The target is a carrier domain-containing protein.

Target sequence: MGLDTVELVICIEKEFAIHIADQDAAQIFTVGQLCAYIELCQFTAHGFAVASQDSIYRRVVQILVGEFGIPAKKINRSARFIDDLGLD

Starting nanobody, numbered sequentially along the chain like the target: EVQLVESGGGLVQTGGSLRLSCTASGSISSFYSLGWYRQVPGTQYELVAGILDSGLAIYEDSVKGRFTISRDNAKNTLYLQMNSLKPEDTGMYYCAGSRYDRDYLSWGQGTQVTVSS

Predicted structure:
Amino acid sequence: MGLDTVELVICIEKEFAIHIADQDAAQIFTVGQLCAYIELCQFTAHGFAVASQDSIYRRVVQILVGEFGIPAKKINRSARFIDDLGLD
Amino acid sequence: EVQLVESGGGLVQTGGSLRLSCTASGSISSFYSLGWYRQVPGTQYELVAGILDSGLAIYEDSVKGRFTISRDNAKNTLYLQMNSLKPEDTGMYYCAGSRYDRDYLSWGQGTQVTVSS
Repeated sequence: MGLDTVELVICIEKEFAIHIADQDAAQIFTVGQLCAYIELCQFTAHGFAVASQDSIYRRVVQILVGEFGIPAKKINRSARFIDDLGLD
Repeated sequence: EVQLVESGGGLVQTGGSLRLSCTASGSISSFYSLGWYRQVPGTQYELVAGILDSGLAIYEDSVKGRFTISRDNAKNTLYLQMNSLKPEDTGMYYCAGSRYDRDYLSWGQGTQVTVSS
């Protein structure tokens, strides 16, 4: 039960210029795990702290609020996409 | 502040194996991601392998099938098993990870891996 929403995956891939394989998406359950995955995927471009985890988090929140209409108050790093945020 | 300390590097022949270890001074479970990074002087760092707290592991294409990342929360240790080593694997290997309340990666000091032909 992971990151299954095709539209969300596409938005993330576009925003961060990464590819998320379906089998990886199935193992990403929370907002925080998605942010960690994004950071790992982008790190090869830099040898130091990337645009902070907070920056990645804010951009993910902007997508969830702006594209998917999820109330910002429901969103935190521990929030589960399906169980807490209602995404399928 | 959690400190990361790498060990297990060394000189090895092509086709050989090494296992890198990274021990945390605090709880390794406070990291939502951990990874091994490498750098050859004059190049950018590259992620070799990463692992999320969910157990999801990702690998650079050039090491898939040869390297295995794992974590042992009970021993507070991250591992990288490196098999079938090639000269191109030569570099300084760093353990690094992300914690929820930090704007930066926590990095170890690095351990040198040298693969001779």

None of these binders has been made or tested, and every structure and binding effect here is a computed prediction.

## Mutant 1: position 33

The serine 33 to glutamate variant is predicted to bring no gain and no loss. In CDR1, Ser33 only grazes the target's Ala36, Glu39 and Leu40. Glutamate packs against Ala36 but puts a negative charge near Glu39, and the two effects may cancel. The starting design remains the baseline.

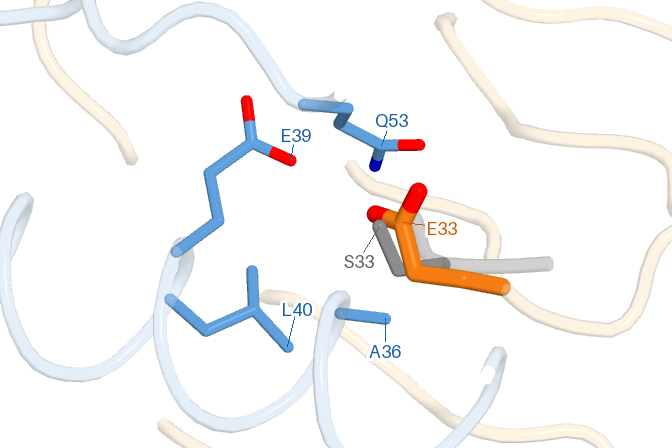
Serine 33 to glutamate near the target's Ala36, Glu39 and Leu40, with the old side chain gray, the new one orange and target residues blue. In every panel, a dashed line is a polar contact in that particular model; some don't hold up in repeat predictions, and the text doesn't count them.

## Mutant 2: position 56

As far as predicted binding goes, leucine 56 to valine is neutral. This CDR2 leucine lies against the target's Asp24, Gln27, Ile28 and Tyr37. The shorter valine reaches all but Ile28, suggesting that this one contact is dispensable. The baseline keeps leucine.

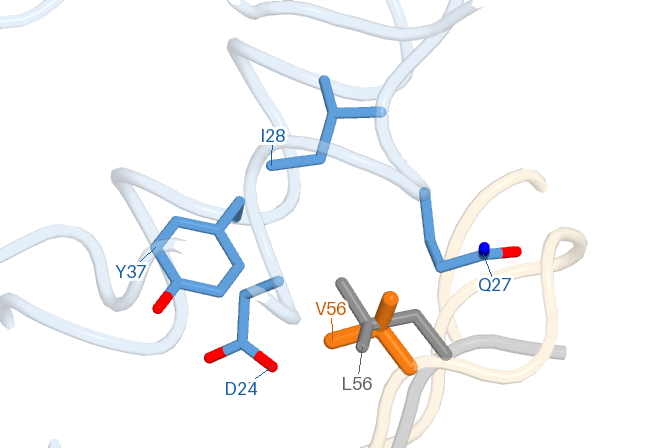
Leucine 56 to valine beside the target's Asp24, Gln27, Ile28 and Tyr37.

## Mutant 3: positions 32 and 103

For binding to the target, tyrosine 32 to valine with aspartate 103 to asparagine is predicted to be highly beneficial. Tyr32 packs on the target's Ala36 and Gln53, hydrogen bonding to the latter, while the compact valine settles against Gly32, Gln33 and Ala36.

In CDR3, Asp103 rests on the target's Ser52, whereas asparagine packs on Asp54 and hydrogen bonds to both Asp54 and Arg77. A neutral amide can donate and accept hydrogen bonds, which plausibly suits these oppositely charged partners. The substitutions share the credit, and both enter the baseline.

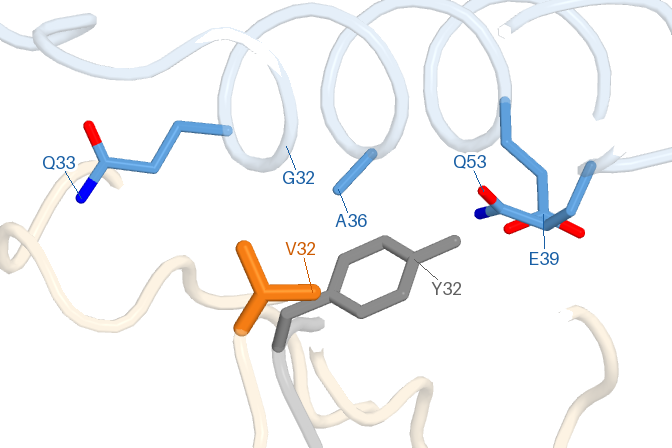
Tyrosine 32 to valine near the target's Gly32, Gln33, Ala36 and Gln53.

## Mutant 4: positions 52 and 54

The mutant with leucine 52 to isoleucine and serine 54 to isoleucine comes out about level in predicted binding. Either residue at 52 packs on the target's Ala36. Ile54 trades serine's hydrogen bond to the target's Gln27 backbone, and its contact with Phe29, for packing on Gln33.

Nearby, the binder's Ser33 gains a hydrogen bond to the target's Glu39, while the binder's Asp53 loses one to Gln33. The exchanges seem to balance, and the baseline stands.

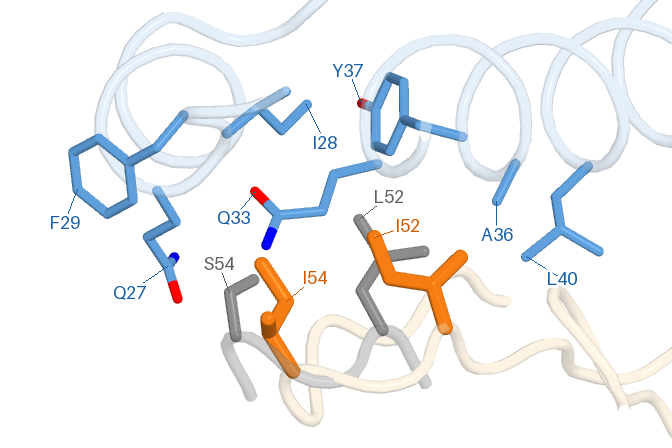
Leucine 52 and serine 54, each changed to isoleucine, near the target's Gln27, Phe29, Gln33 and Ala36.

## Mutant 5: positions 56 and 102

As far as binding goes, leucine 56 to glutamate with arginine 102 to methionine is predicted to be severely detrimental. Glu56 loses the target's Ile28 and Tyr37 and brings its charge close to Asp24. Arg102 only brushes the target's Arg77, and methionine finds no lasting contact. Repulsion and lost hydrophobic packing at 56 are likely culprits, though the effects aren't separated. Neither substitution stays.

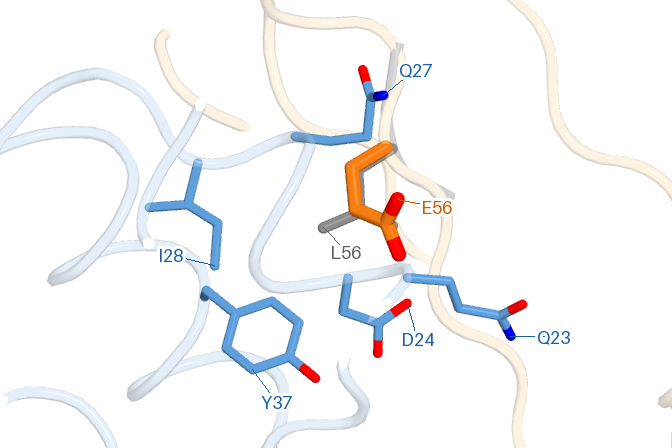
Leucine 56 to glutamate beside the target's Asp24, Gln27, Ile28 and Tyr37.

## Mutant 6: position 105

For predicted binding, leucine 105 to lysine is beneficial. This CDR3 position gives up packing on the target's Phe43 and forms a salt bridge with Glu39, so a complementary charge appears to be worth more than the hydrophobic contact. The binder's Tyr100 also gains a hydrogen bond to the target's Gln33, while Val32 slips off Ala36. Lys105 joins the baseline.

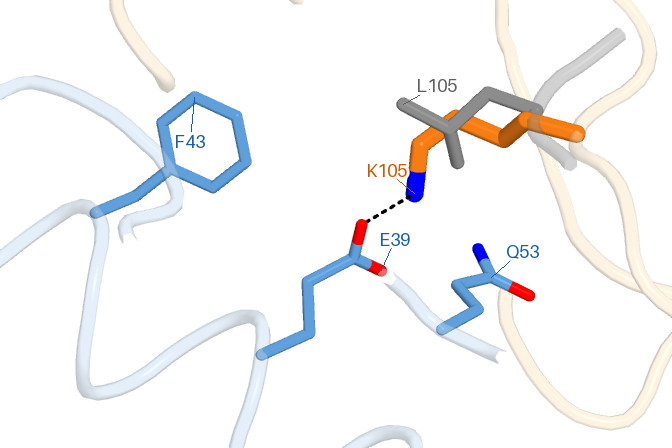
Leucine 105 to lysine near the target's Glu39, Phe43 and Gln53.

## Mutant 7: positions 58 and 98

The mutant with isoleucine 58 to valine and serine 98 to leucine is a keeper, predicted to bind better. Valine preserves isoleucine's packing on the target's Tyr37 and Leu40 with one carbon fewer. In CDR3, Leu98 replaces serine's hydrogen bond to the target's Gln53 with packing on the same residue. Covering that glutamine may be more useful than bonding to it, but either substitution could be responsible. Both go into the baseline.

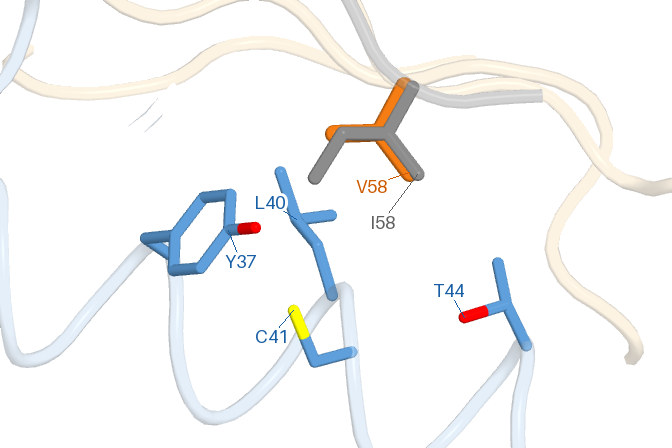
Isoleucine 58 to valine beside the target's Tyr37 and Leu40.

## Mutant 8: positions 56 and 102

As far as modelled binding goes, leucine 56 to tryptophan with arginine 102 to lysine is neutral. Tryptophan loses the target's Ile28 but reaches Leu40 and hydrogen bonds to Asp24. Lys102 retains arginine's hydrogen bond to the target's Arg77, made through the binder's backbone.

Elsewhere, the binder's Val58 loses the target's Tyr37, and Tyr100 loses its bond to Gln33, perhaps offsetting the gains. The baseline is unchanged.

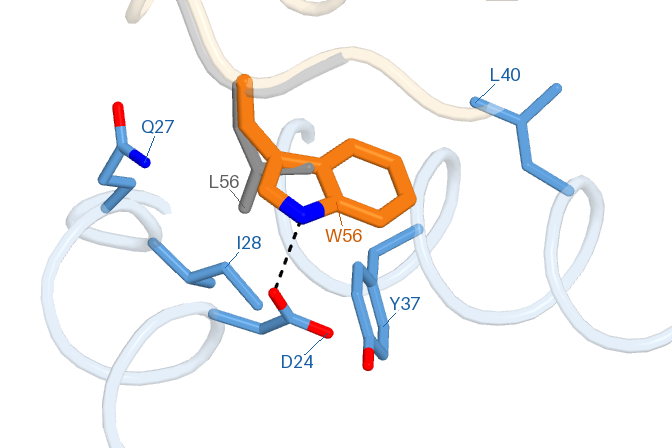
Leucine 56 to tryptophan among the target's Asp24, Gln27, Ile28, Tyr37 and Leu40.

## Mutant 9: positions 54 and 59

For binding to the target, serine 54 to arginine with tyrosine 59 to arginine is predicted to be very detrimental. Arg54 still touches the target's Phe29 but loses the hydrogen bond to the Gln27 backbone. Position 59 only skims the target's Thr44 either way, so neither new charge finds a partner. Ile54 lost the same bond with no net cost, so these contacts hardly explain the drop. Both are discarded.

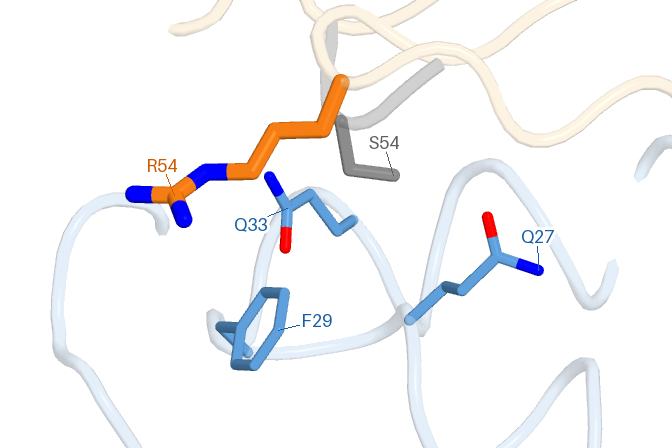
Serine 54 to arginine near the target's Gln27, Phe29 and Gln33.

## Mutant 10: positions 50 and 105

The mutant with glycine 50 to proline and lysine 105 to arginine is one to drop, with weaker predicted binding. Proline turns a glancing contact with the target's Leu40 into packing, and arginine keeps the salt bridge to Glu39. The contacts don't explain the loss, although proline might strain the backbone at the base of CDR2.

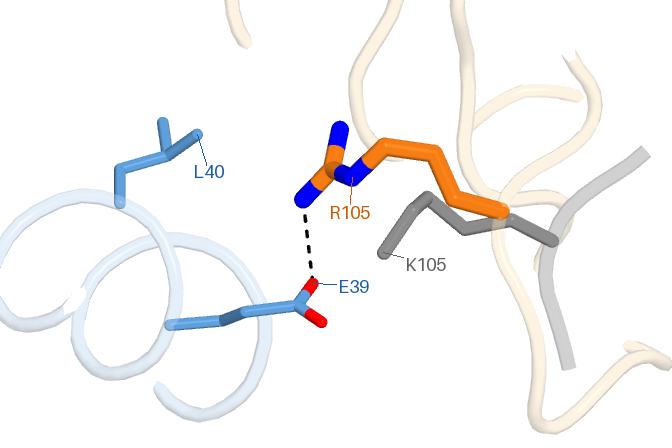
Lysine 105 to arginine near the target's Glu39 and Leu40.

## Mutant 11: position 54

As far as predicted binding goes, serine 54 to asparagine is detrimental. Asparagine keeps the hydrogen bond to the target's Gln27 backbone but loses Phe29, and the binder's Tyr100 no longer bonds to the target's Gln33. Preserving the backbone bond is apparently not enough, so serine stays.

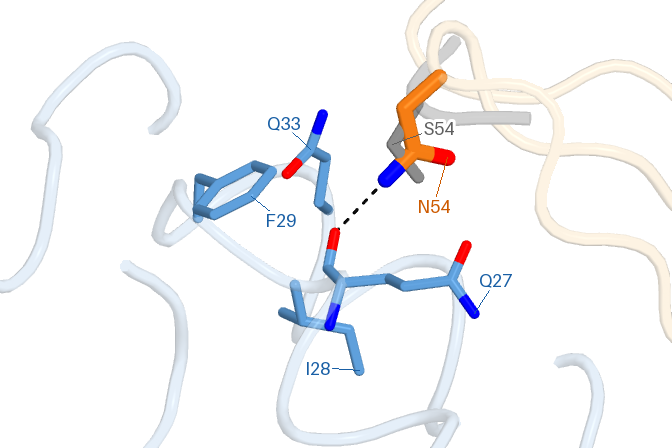
Serine 54 to asparagine beside the target's Gln27, Ile28, Phe29 and Gln33.

## Mutant 12: positions 56 and 98

For binding, leucine 56 to isoleucine with leucine 98 to tryptophan is expected to be detrimental. Ile56 retains all of leucine's partners. Trp98 still packs on the target's Gln53 and adds packing and a hydrogen bond with Glu39. These richer contacts don't account for the decline, though the large ring may intrude on Glu39's pairing with the binder's Lys105. The baseline keeps both leucines.

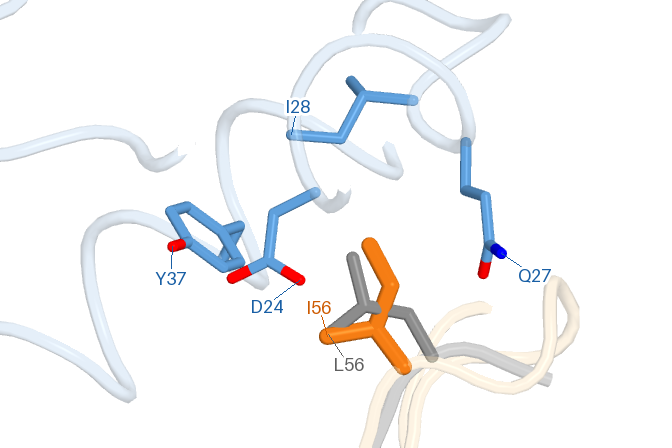
Leucine 56 to isoleucine against the target's Asp24, Gln27, Ile28 and Tyr37.

## Mutant 13: positions 52 and 58

The mutant with leucine 52 to isoleucine and valine 58 to tyrosine is out, predicted to bind much worse. Leu52 sits loosely over the target's Gln33, Ala36, Tyr37 and Leu40, while isoleucine packs against them. Tyr58 keeps the target's Leu40 but leaves Tyr37, reaching Cys41 and hydrogen bonding to Thr44. Since Ile52 was tolerated in another pairing, suspicion falls on a ring too large for valine's place.

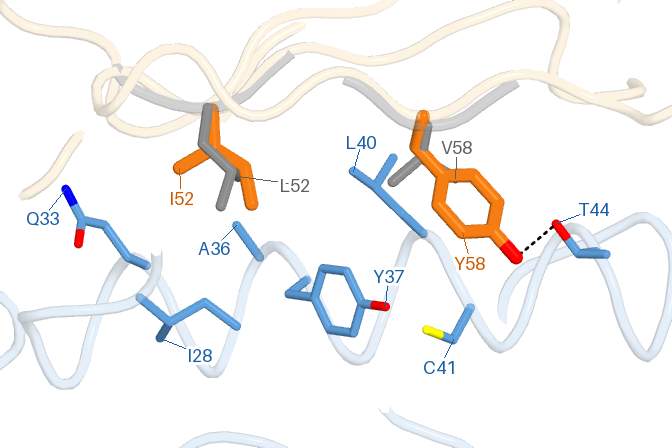
Leucine 52 to isoleucine and valine 58 to tyrosine near the target's Ala36, Tyr37, Leu40 and Thr44.

## Mutant 14: positions 52 and 53

As far as binding goes, leucine 52 to serine with aspartate 53 to phenylalanine is predicted to be strongly detrimental. No reliable binding pose emerges, so the new contacts are unknown. Serine removes a hydrophobic side chain, and phenylalanine cannot reproduce Asp53's hydrogen bond to the target's Gln33. Either might unsettle CDR2, and neither is kept.

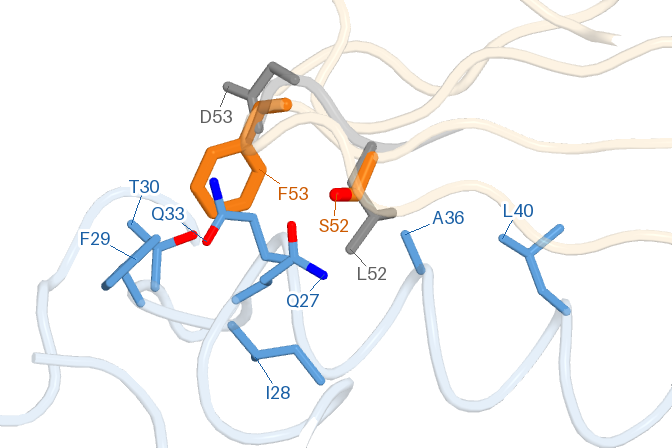
Leucine 52 to serine and aspartate 53 to phenylalanine, overlaid on the baseline's pose near the target's Phe29, Gln33 and Ala36.

## Mutant 15: position 56

For predicted binding, leucine 56 to phenylalanine is sharply detrimental. The ring holds the target's Asp24 and Tyr37 but loses Gln27 and Ile28. Its binder neighbors suffer too: Ser54 lets go of the target's Gln27 and Phe29, and Val58 of Tyr37. Tryptophan was tolerated alongside Lys102, so the problem is probably this ring's fit more than size alone. Leucine stays.

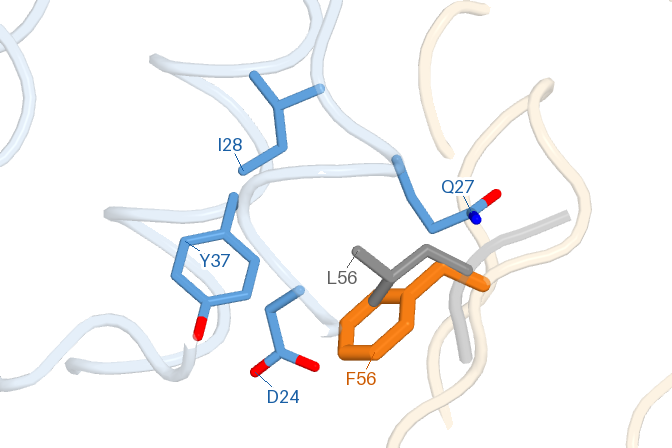
Leucine 56 to phenylalanine beside the target's Asp24, Gln27, Ile28 and Tyr37.

## Mutant 16: positions 56 and 59

The mutant with leucine 56 to isoleucine and tyrosine 59 to tryptophan is set aside, with weaker predicted binding. Ile56 again keeps leucine's partners, and Trp59, like tyrosine, scarcely meets the target's Thr44. The contacts offer no explanation. Ile56 is shared with mutant 12 but has not been tried alone.

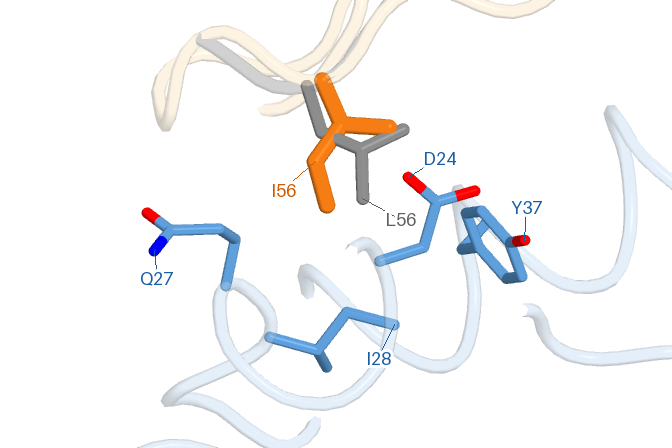
Leucine 56 to isoleucine near the target's Asp24, Gln27, Ile28 and Tyr37.

## Mutant 17: positions 56 and 100

As far as computed binding goes, leucine 56 to isoleucine with tyrosine 100 to phenylalanine is highly detrimental. Tyr100 hydrogen bonds to the target's Thr30 and Gln33 and packs on Arg77 and Ser78. Phenylalanine, lacking the hydroxyl, holds no stable contact. Ile56 loses the target's Ile28, and Ser54 loses Gln27 and Phe29.

The other Ile56 mutants fall less far, suggesting that the hydroxyl anchors this part of CDR3. Neither substitution is kept.

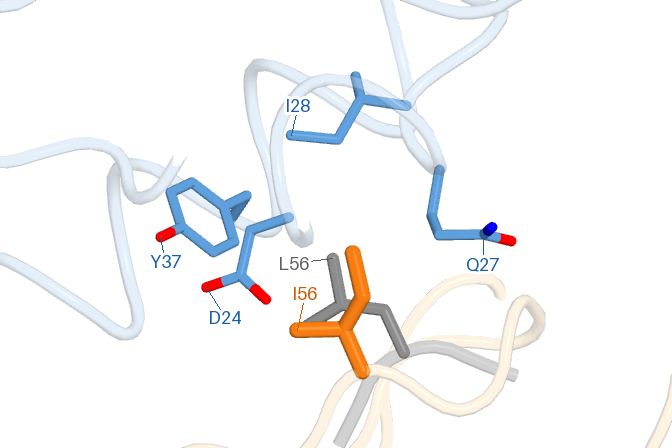
Leucine 56 to isoleucine alongside the target's Asp24, Gln27, Ile28 and Tyr37.

## Mutant 18: position 54

For binding to the target, serine 54 to glutamate is predicted to be detrimental. Glutamate keeps the target's Phe29 but, with no hydrogen to donate from its side chain, loses the bond to the Gln27 backbone. The binder's Tyr100 also loses its bond to the target's Gln33. Larger polar residues seem a poor match here, and serine remains.

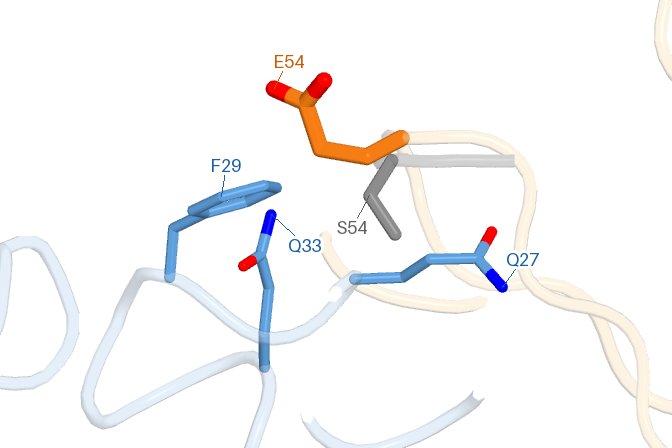
Serine 54 to glutamate near the target's Gln27, Phe29 and Gln33.

## Mutant 19: position 52

The leucine 52 to phenylalanine variant is dropped, with far weaker predicted binding. The ring packs on the target's Gln33, Ala36, Tyr37 and Leu40, which leucine only brushes, while the binder's Val58 loses the target's Tyr37. Leucine's light touch may not mean there is room for a rigid ring.

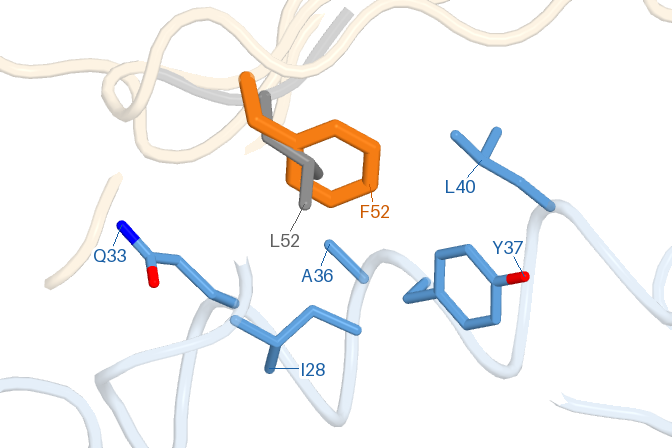
Leucine 52 to phenylalanine among the target's Gln33, Ala36, Tyr37 and Leu40.

## What the predictions favor

The best design is mutant 7, carrying Val32, Val58, Leu98, Asn103 and Lys105. Its modelled interface is confident, and it is predicted to bind far better than the starting nanobody.

Final sequence: EVQLVESGGGLVQTGGSLRLSCTASGSISSFVSLGWYRQVPGTQYELVAGILDSGLAVYEDSVKGRFTISRDNAKNTLYLQMNSLKPEDTGMYYCAGLRYDRNYKSWGQGTQVTVSS

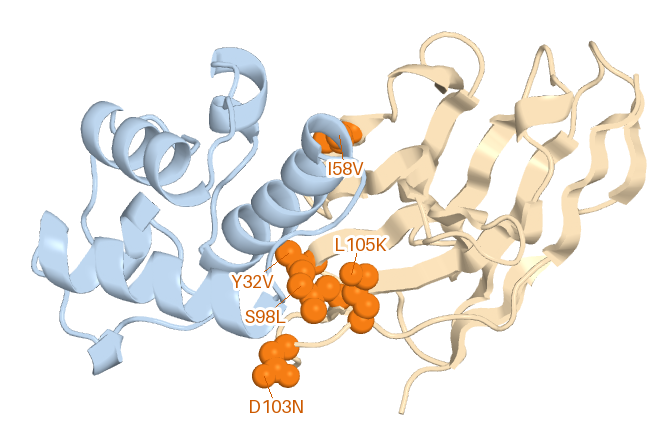
The final complex, with the target pale blue, the binder pale orange and side chains that differ from the start as orange spheres.

Along the target's helices, the predictions favor modest aliphatic side chains: Val32 against Gly32 and Gln33, Leu56 against Asp24, Gln27, Ile28 and Tyr37, Val58 against Tyr37 and Leu40, and Leu98 against Gln53. The binder's framework Tyr37 and Leu47, never varied, cover the target's Phe43.

Around that packing, they favor well-matched polar groups. The binder's Ser54 bonds to the target's Gln27 backbone, Asp53 to Gln33, and Tyr100 to Thr30 and Gln33. In the rest of CDR3, the Arg102 backbone meets the target's Arg77, neutral Asn103 meets Asp54, and positive Lys105 pairs with Glu39.

The predictions argue against phenylalanine at binder positions 52 and 56, and larger polar residues at 54. On evidence from paired substitutions, they also discourage a negative charge near the target's Asp24, large rings at 58 or 98, and removing Tyr100's hydroxyl. Extra contacts alone are a poor guide here, and the favored side chains are those that fit without displacing their neighbors.